# Nanobody substitutions against an Azospirillum DUF6455 protein

A binder at this site has to cover nonpolar side chains without burying the neighbouring arginines and glutamates unpaired. The site is mostly helical with some loop, and belongs to a DUF6455 domain-containing protein from Azospirillum. All structures and outcomes here are model predictions, not experimental results.

Target sequence, possibly one domain of the protein: MEARVDQIEQRALNMPRMMRRLGVDSEAAYGCGLGLMIARAARRCSQCRTVETCTAWLGRPAADTAHRDFCPNAELFERLAG

Starting nanobody (VHH): QVQLVESGGGLVQAGGSLRLACIASGRTSFINGMAWFRQAPGKEREFVAAIDLLFGRTYYGESVKGRFTISRDNAKNTVYLQMNRLKPEDTAVYFCAAAYFLLGDYYEEEDFDFWGQGTQVTVSS

Numbering is sequential along each chain, with no antibody scheme. Substitutions are always in the binder, and each variant is compared with the parent sequence, the best design up to that point.

## Leu54Phe

Leu54 lies in CDR2, and its contacts are unknown because the starting design cannot be placed reliably. In terms of predicted binding, Leu54Phe is an improvement, and it is carried forward. The ring rests against target Pro16, Met19 and Arg20, probably covering them better than leucine can.

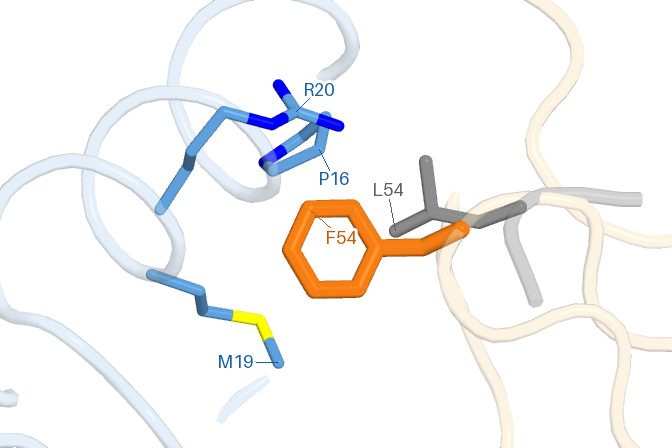
Leu54Phe with target Pro16, Met19 and Arg20; the old side chain is gray, the new one orange and the target blue. These views use one predicted model apiece and draw its polar contacts as dashes; a bond that most other predictions lack is treated as absent in the text.

## Phe30Thr + Arg57His

Phe30 in CDR1 touches target Glu9 and Leu13, while Arg57 in CDR2 touches target Tyr30. The binder is changed at both positions, and what follows for modelled binding is a large enhancement. Both substitutions are kept.

Thr30 retains the same partners, and His57 meets target Gly35 and Ile38. The pose shifts: binder Asp52 reaches target Ile38, Phe54 gains target Val24 and Ser26, and Phe55 leaves Ser26. Smaller side chains may let the loops settle closer, but neither can be credited alone.

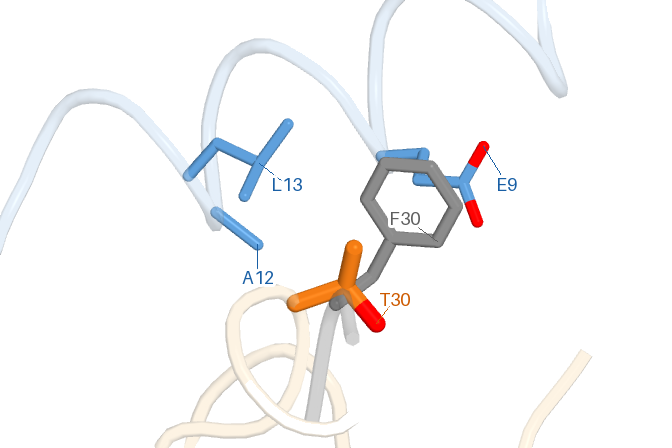
Phe30Thr with target Glu9, Ala12 and Leu13.

## Tyr100Leu

Tyr100 in CDR3 lies against target Ile8, Glu9 and Ala12. Tyr100Leu is expected to make the binder far inferior to the parent sequence. No reliable pose emerges, perhaps because leucine offers neither a flat ring nor a polar tip.

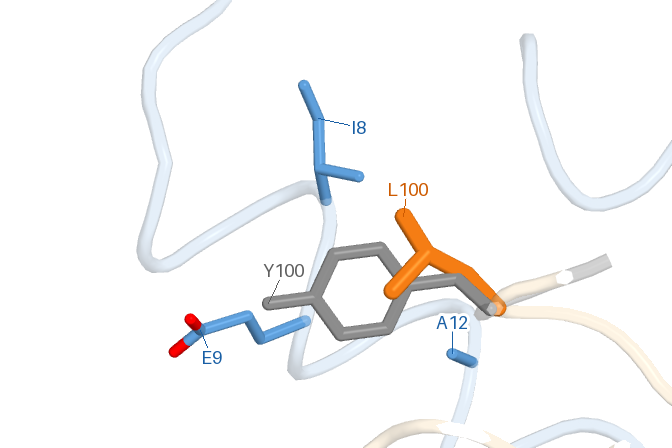
Tyr100Leu with target Ile8, Glu9 and Ala12.

## Phe101Gly

Phe101 in CDR3 sits among target Ile8, Arg11, Ala12, Met15, Ala42, Cys45 and Ser46. For predicted binding, Phe101Gly is a long step backward. The binder loses its defined placement, plausibly because glycine empties a pocket between helices and loosens the loop.

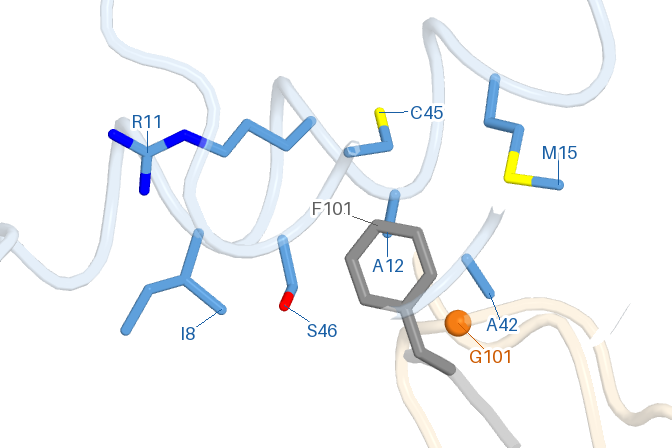
Phe101Gly with target Ile8, Met15, Ala42 and Cys45.

## Tyr100Phe

This substitution removes only the hydroxyl from the ring beside target Ile8, Glu9 and Ala12. What follows for computed binding is severe impairment. The pose becomes uncertain, suggesting that a ring is not enough and that the hydroxyl matters, perhaps as a partner for Glu9.

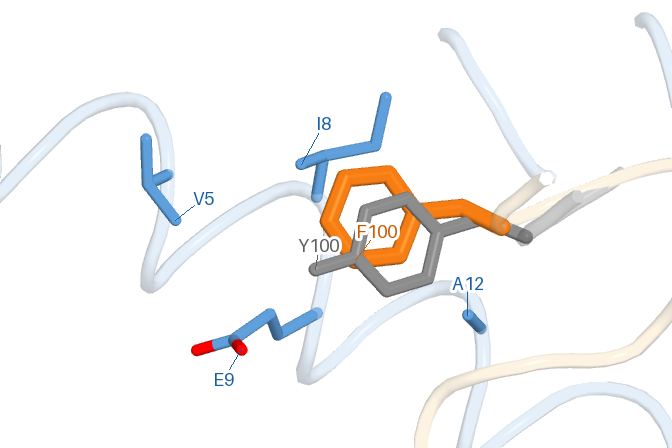
Tyr100Phe with target Val5, Ile8, Glu9 and Ala12.

## Asp52Asn + Tyr100Val

Asp52 in CDR2 touches target Ile38, and Tyr100 covers target Ile8, Glu9 and Ala12. The pair is predicted to leave the binder far inferior. No dependable pose remains. Losing tyrosine could suffice, given the earlier variants, so the effect of neutralizing Asp52 is unknown.

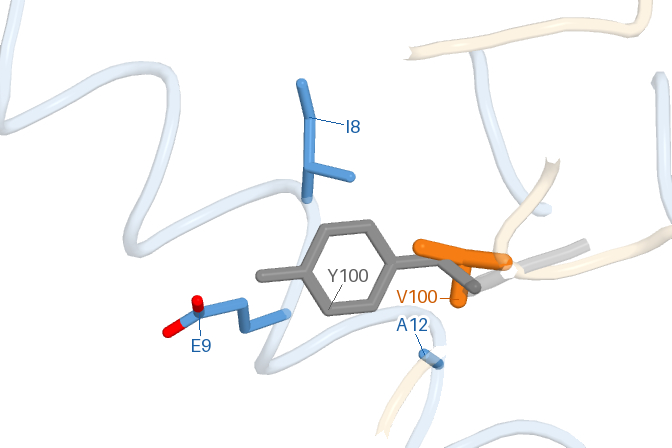
Tyr100Val with target Ile8, Glu9 and Ala12.

## Phe54Gly

Phe54 spans target Pro16, Met19, Arg20, Val24 and Ser26. In modelled binding, Phe54Gly falls far behind the parent sequence. Glycine only grazes Ser26. Binder Phe55 also loses target Val24 and Leu34, and Asp52 loses target Ile38, although His57 gains target Tyr30. The ring seems to support its neighbours as well as making its own contacts.

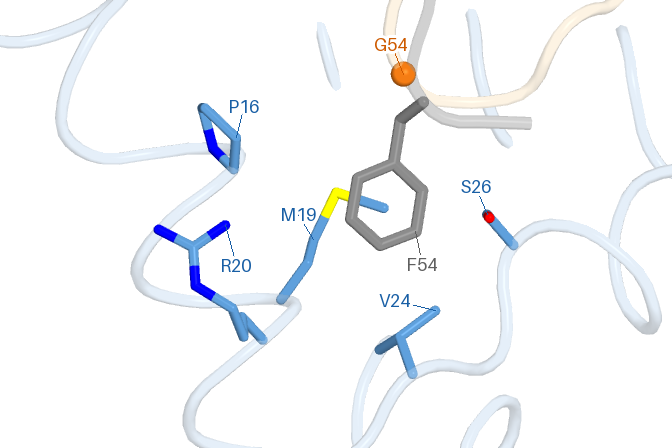
Phe54Gly with target Pro16, Met19, Arg20, Val24 and Ser26.

## Phe54Pro

Proline replaces the same ring, which bridges the target's helix at Pro16 and its loop at Val24. The predicted consequence is a large impairment. Pro54 touches Pro16 and makes a backbone hydrogen bond to target Arg20. In a shifted pose, binder Asp52 trades target Ile38 for a hydrogen bond to target Tyr30, while Phe55 loses Val24 and Tyr30. The new polar bonds apparently cannot repay the lost nonpolar cover.

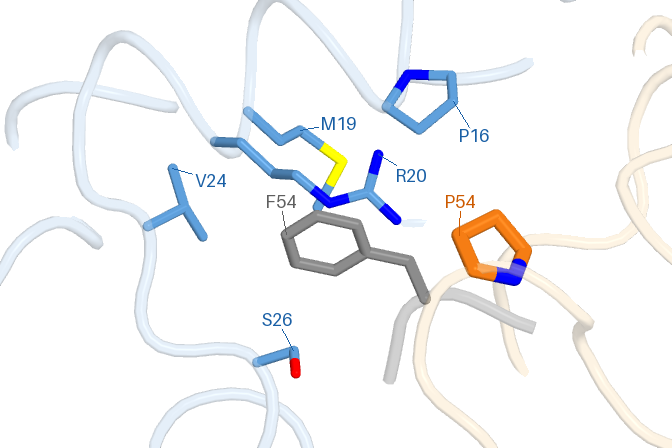
Phe54Pro with target Pro16, Met19, Arg20, Val24 and Ser26.

## Thr30Gln

Thr30 rests against target Glu9 and Leu13. Thr30Gln is expected to make the binder much weaker than the parent sequence. The model cannot place this variant with confidence. A long, flexible amide may fit here less well than compact threonine.

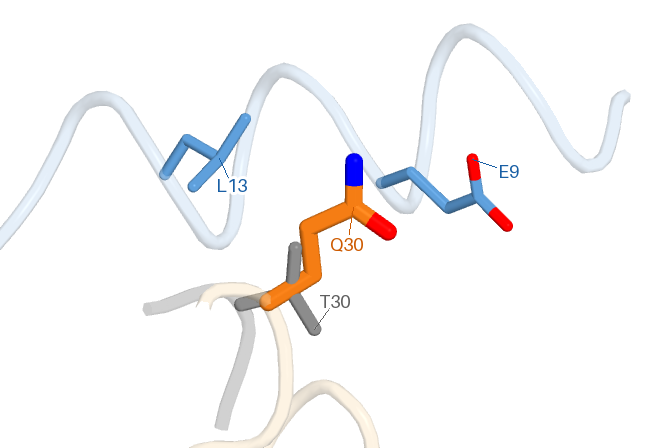
Thr30Gln with target Glu9 and Leu13.

## Phe101Trp

Phe101 occupies the pocket lined by target Ala12, Met15, Ala42 and Cys45. In terms of predicted binding, Phe101Trp is a major step backward. No trustworthy pose results. The indole is probably too large, which together with the glycine result suggests a pocket sized for phenylalanine.

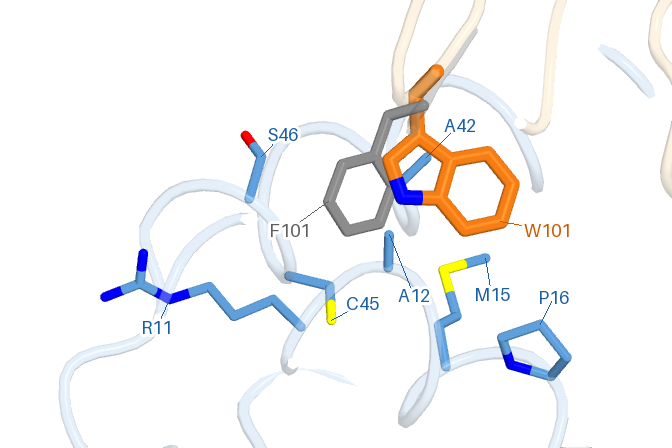
Phe101Trp with target Ala12, Met15, Ala42 and Cys45.

## Asp105Gln

Asp105 in CDR3 has no persistent contact with the target. What follows from Asp105Gln is enhanced binding in the model, and it joins the parent sequence. Gln105 just brushes target Gly35 and Leu36, which hardly explains the gain. Removing a charge near a nonpolar patch may help.

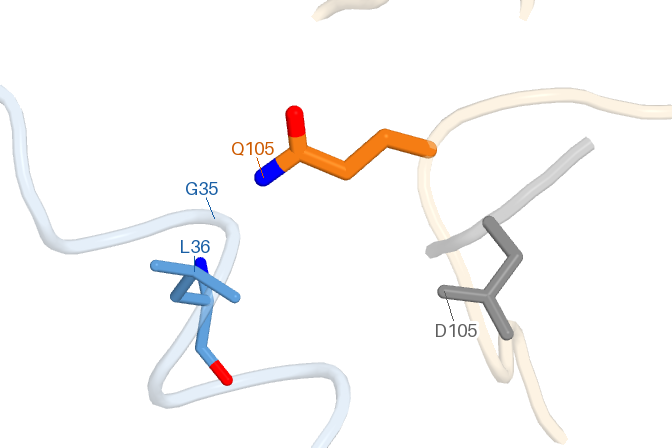
Asp105Gln with target Gly35 and Leu36, the old binder laid onto the new pose.

## Asp52Gly + Phe55Ala

Asp52 touches target Ile38, and Phe55 in CDR2 nestles among target Met19, Val24, Tyr30, Leu34 and Ile38. The pair is predicted to make the binder far inferior. Gly52 makes no lasting contact, and Ala55 only skims target Ser26. Binder Phe54 loses Val24, and His57 swaps target Gly35 and Ile38 for Tyr30. Vacating the hydrophobic patch is a likely cause, though Gly52 may contribute.

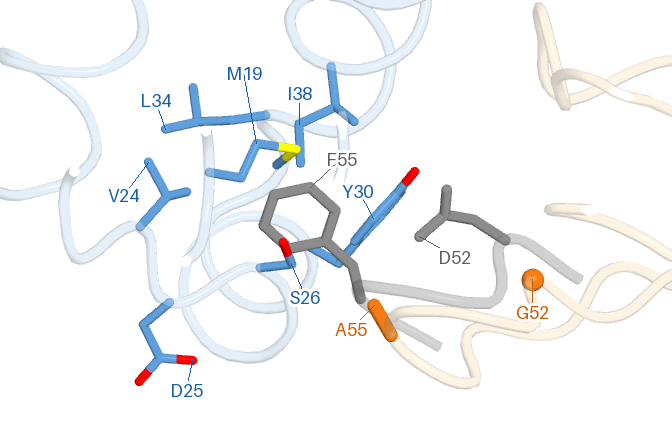
Phe55Ala + Asp52Gly with target Met19, Val24, Tyr30, Leu34 and Ile38.

## Phe54Leu + Phe55Gln

These adjacent rings together cover the target from Pro16 and Met19 across to Leu34 and Ile38. For computed binding, replacing both is a large step backward. Leu54 meets target Met15, Pro16 and Met19, while Gln55 keeps only Ile38, which binder Asp52 and His57 both lose. Reduced nonpolar cover probably matters, but the two effects cannot be separated.

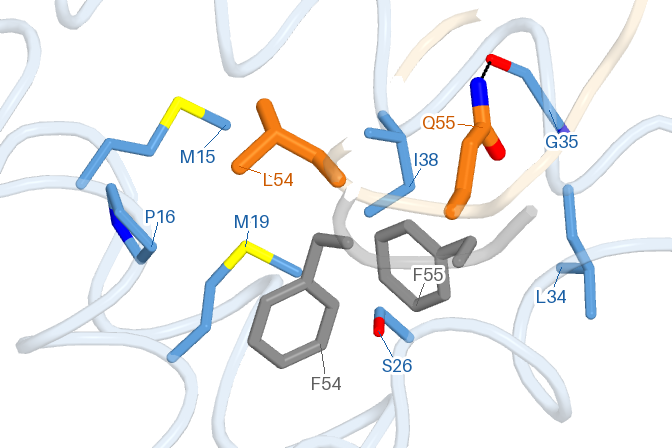
Phe55Gln + Phe54Leu with target Met15, Pro16, Met19, Leu34 and Ile38.

## Asp52Thr + Phe55Lys

Asp52 and Phe55 share target Ile38, with the ring also reaching target Met19, Val24, Tyr30 and Leu34. Changing both brings a steep loss of predicted binding. The placement becomes unreliable. Burying a lysine charge among these residues would be costly, although Thr52 is not tested alone.

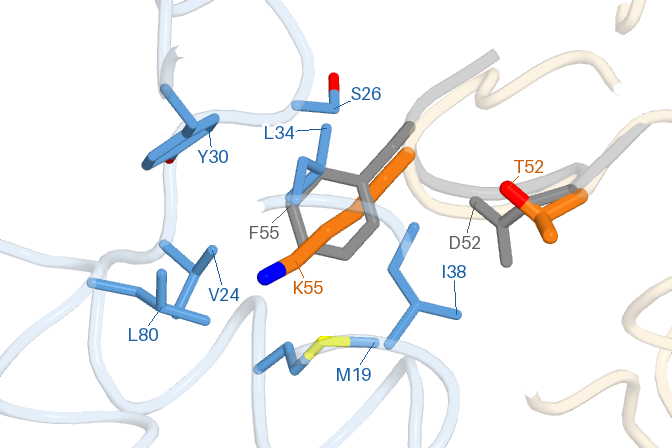
Phe55Lys + Asp52Thr, laid onto the earlier pose, with target Met19, Val24, Tyr30, Leu34 and Ile38.

## His57Arg + Leu103Phe

His57 now lies along target Leu34, Gly35 and Ile38. Leu103 in CDR3 touches target Ala42 and Arg43, with a backbone hydrogen bond to the latter. The pair is expected to make the binder inferior to the parent sequence.

Arg57 makes only glancing contact with target Tyr30, Gly31, Leu34 and Gly35, and binder Asp52 loses Ile38. Phe103 adds target Ser46 but lacks the hydrogen bond. Either change could be responsible.

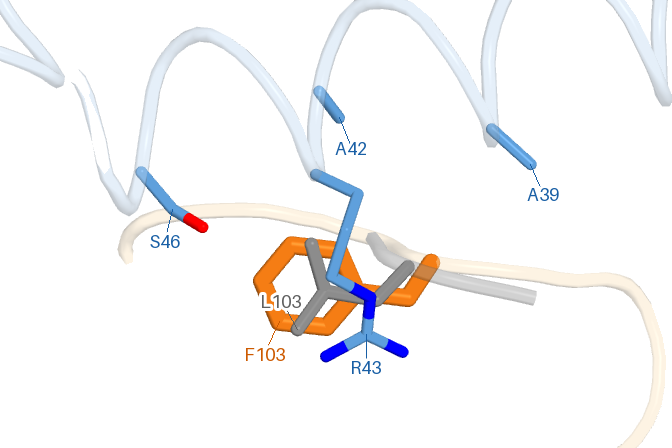
Leu103Phe with target Ala39, Ala42, Arg43 and Ser46.

## Phe54Leu + Leu103Phe

Phe54 reaches from target Pro16 to Ser26, while Leu103 sits by target Ala42 and Arg43. In predicted binding, the exchange is a large setback. Leu54 touches target Met15 and Pro16 and makes a backbone hydrogen bond to Ser26, while binder Phe55 loses target Val24 and Tyr30. Phe103 again gains target Ser46 and lacks the bond to Arg43. The cost at position 54 would agree with the first variant, but Phe103 may share it.

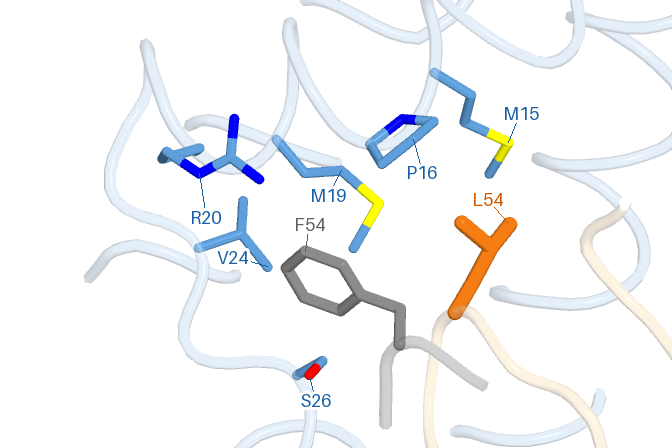
Phe54Leu with target Met15, Pro16, Met19, Arg20, Val24 and Ser26.

## Phe55Ile

Phe55 contacts target Met19, Val24, Tyr30, Leu34 and Ile38. What follows from Phe55Ile is strong impairment of modelled binding. Isoleucine keeps Met19, Leu34 and Ile38 but misses Val24 and Tyr30. Binder Asp52 and His57 lose Ile38, although Asn32 gains target Pro16. Hydrophobicity alone seems insufficient without the ring's reach.

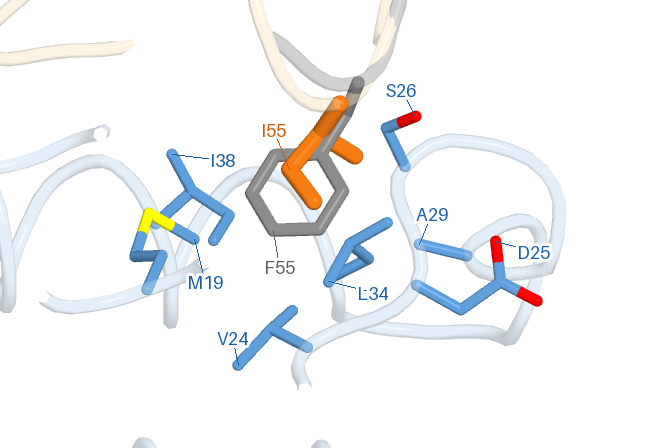
Phe55Ile with target Met19, Val24, Leu34 and Ile38.

## Asn32Glu

Asn32 in CDR1 hydrogen-bonds to the backbone of target Ala12. Asn32Glu is predicted to leave the binder far inferior. No settled pose is found. Glutamate is longer and charged, and it cannot donate the hydrogen bond that asparagine probably offers the backbone carbonyl.

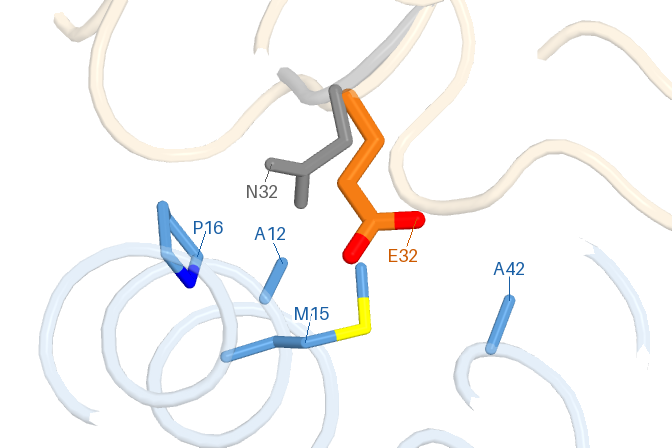
Asn32Glu, laid onto the earlier pose, with target Ala12, Met15, Pro16 and Ala42.

## Leu103Asp

Leu103 leans on target Ala42 and Arg43, and its backbone bonds to that arginine. For expected binding, Leu103Asp is a long step backward. The pose is no longer well defined. Although aspartate might seem a natural partner for arginine, the position apparently needs nonpolar contact more than charge.

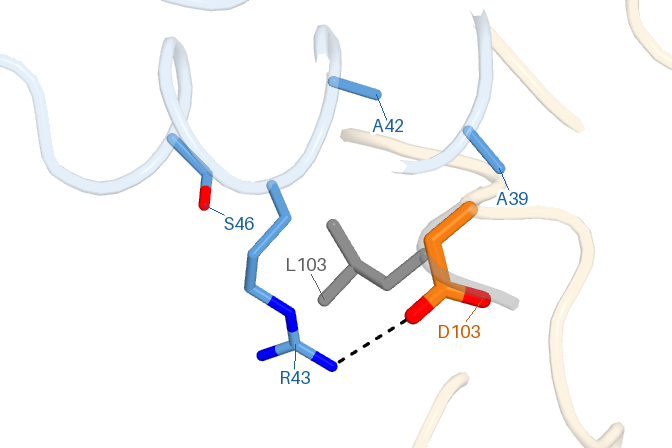
Leu103Asp with target Ala39, Ala42, Arg43 and Ser46.

## The resulting design

The best design carries Phe30Thr + Leu54Phe + Arg57His + Asp105Gln. It has a confidently modelled interface and is predicted to bind far better than the starting nanobody.

Final sequence: QVQLVESGGGLVQAGGSLRLACIASGRTSTINGMAWFRQAPGKEREFVAAIDLFFGHTYYGESVKGRFTISRDNAKNTVYLQMNRLKPEDTAVYFCAAAYFLLGQYYEEEDFDFWGQGTQVTVSS

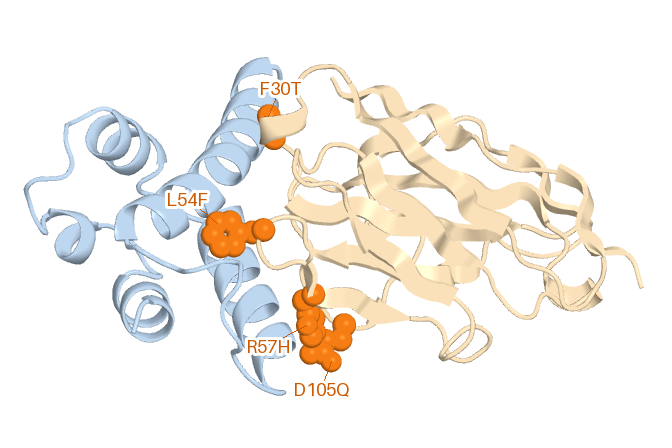
The whole final complex, with the target pale blue, the binder pale orange and side chains that differ from the start as orange spheres.

## What this target wants

The predictions favor four aromatic anchors on the binder. Phe54 covers the target around Pro16, Met19 and Arg20, and Phe55 fills the patch from Val24 to Ile38. Phe101 fits between the target helices bearing Ala12 and Ala42. Tyr100 lies over target Ile8 and Ala12 and, in the final model, hydrogen-bonds to target Glu9, which may explain why phenylalanine cannot replace it.

Around these, the models favor compact Thr30, hydrogen-bonding Asn32, nonpolar Leu103 and neutral Gln105. His57 and Asp52 sit against target Ile38, though neither is tested alone. Binder Arg27 forms a salt bridge with target Glu9 but is never varied.

The predictions argue against shrinking any anchor, enlarging Phe101, removing the Tyr100 hydroxyl, or putting glutamine at position 30. They also disfavor acidic side chains at binder positions 32 and 103, even where a target arginine lies close to the latter.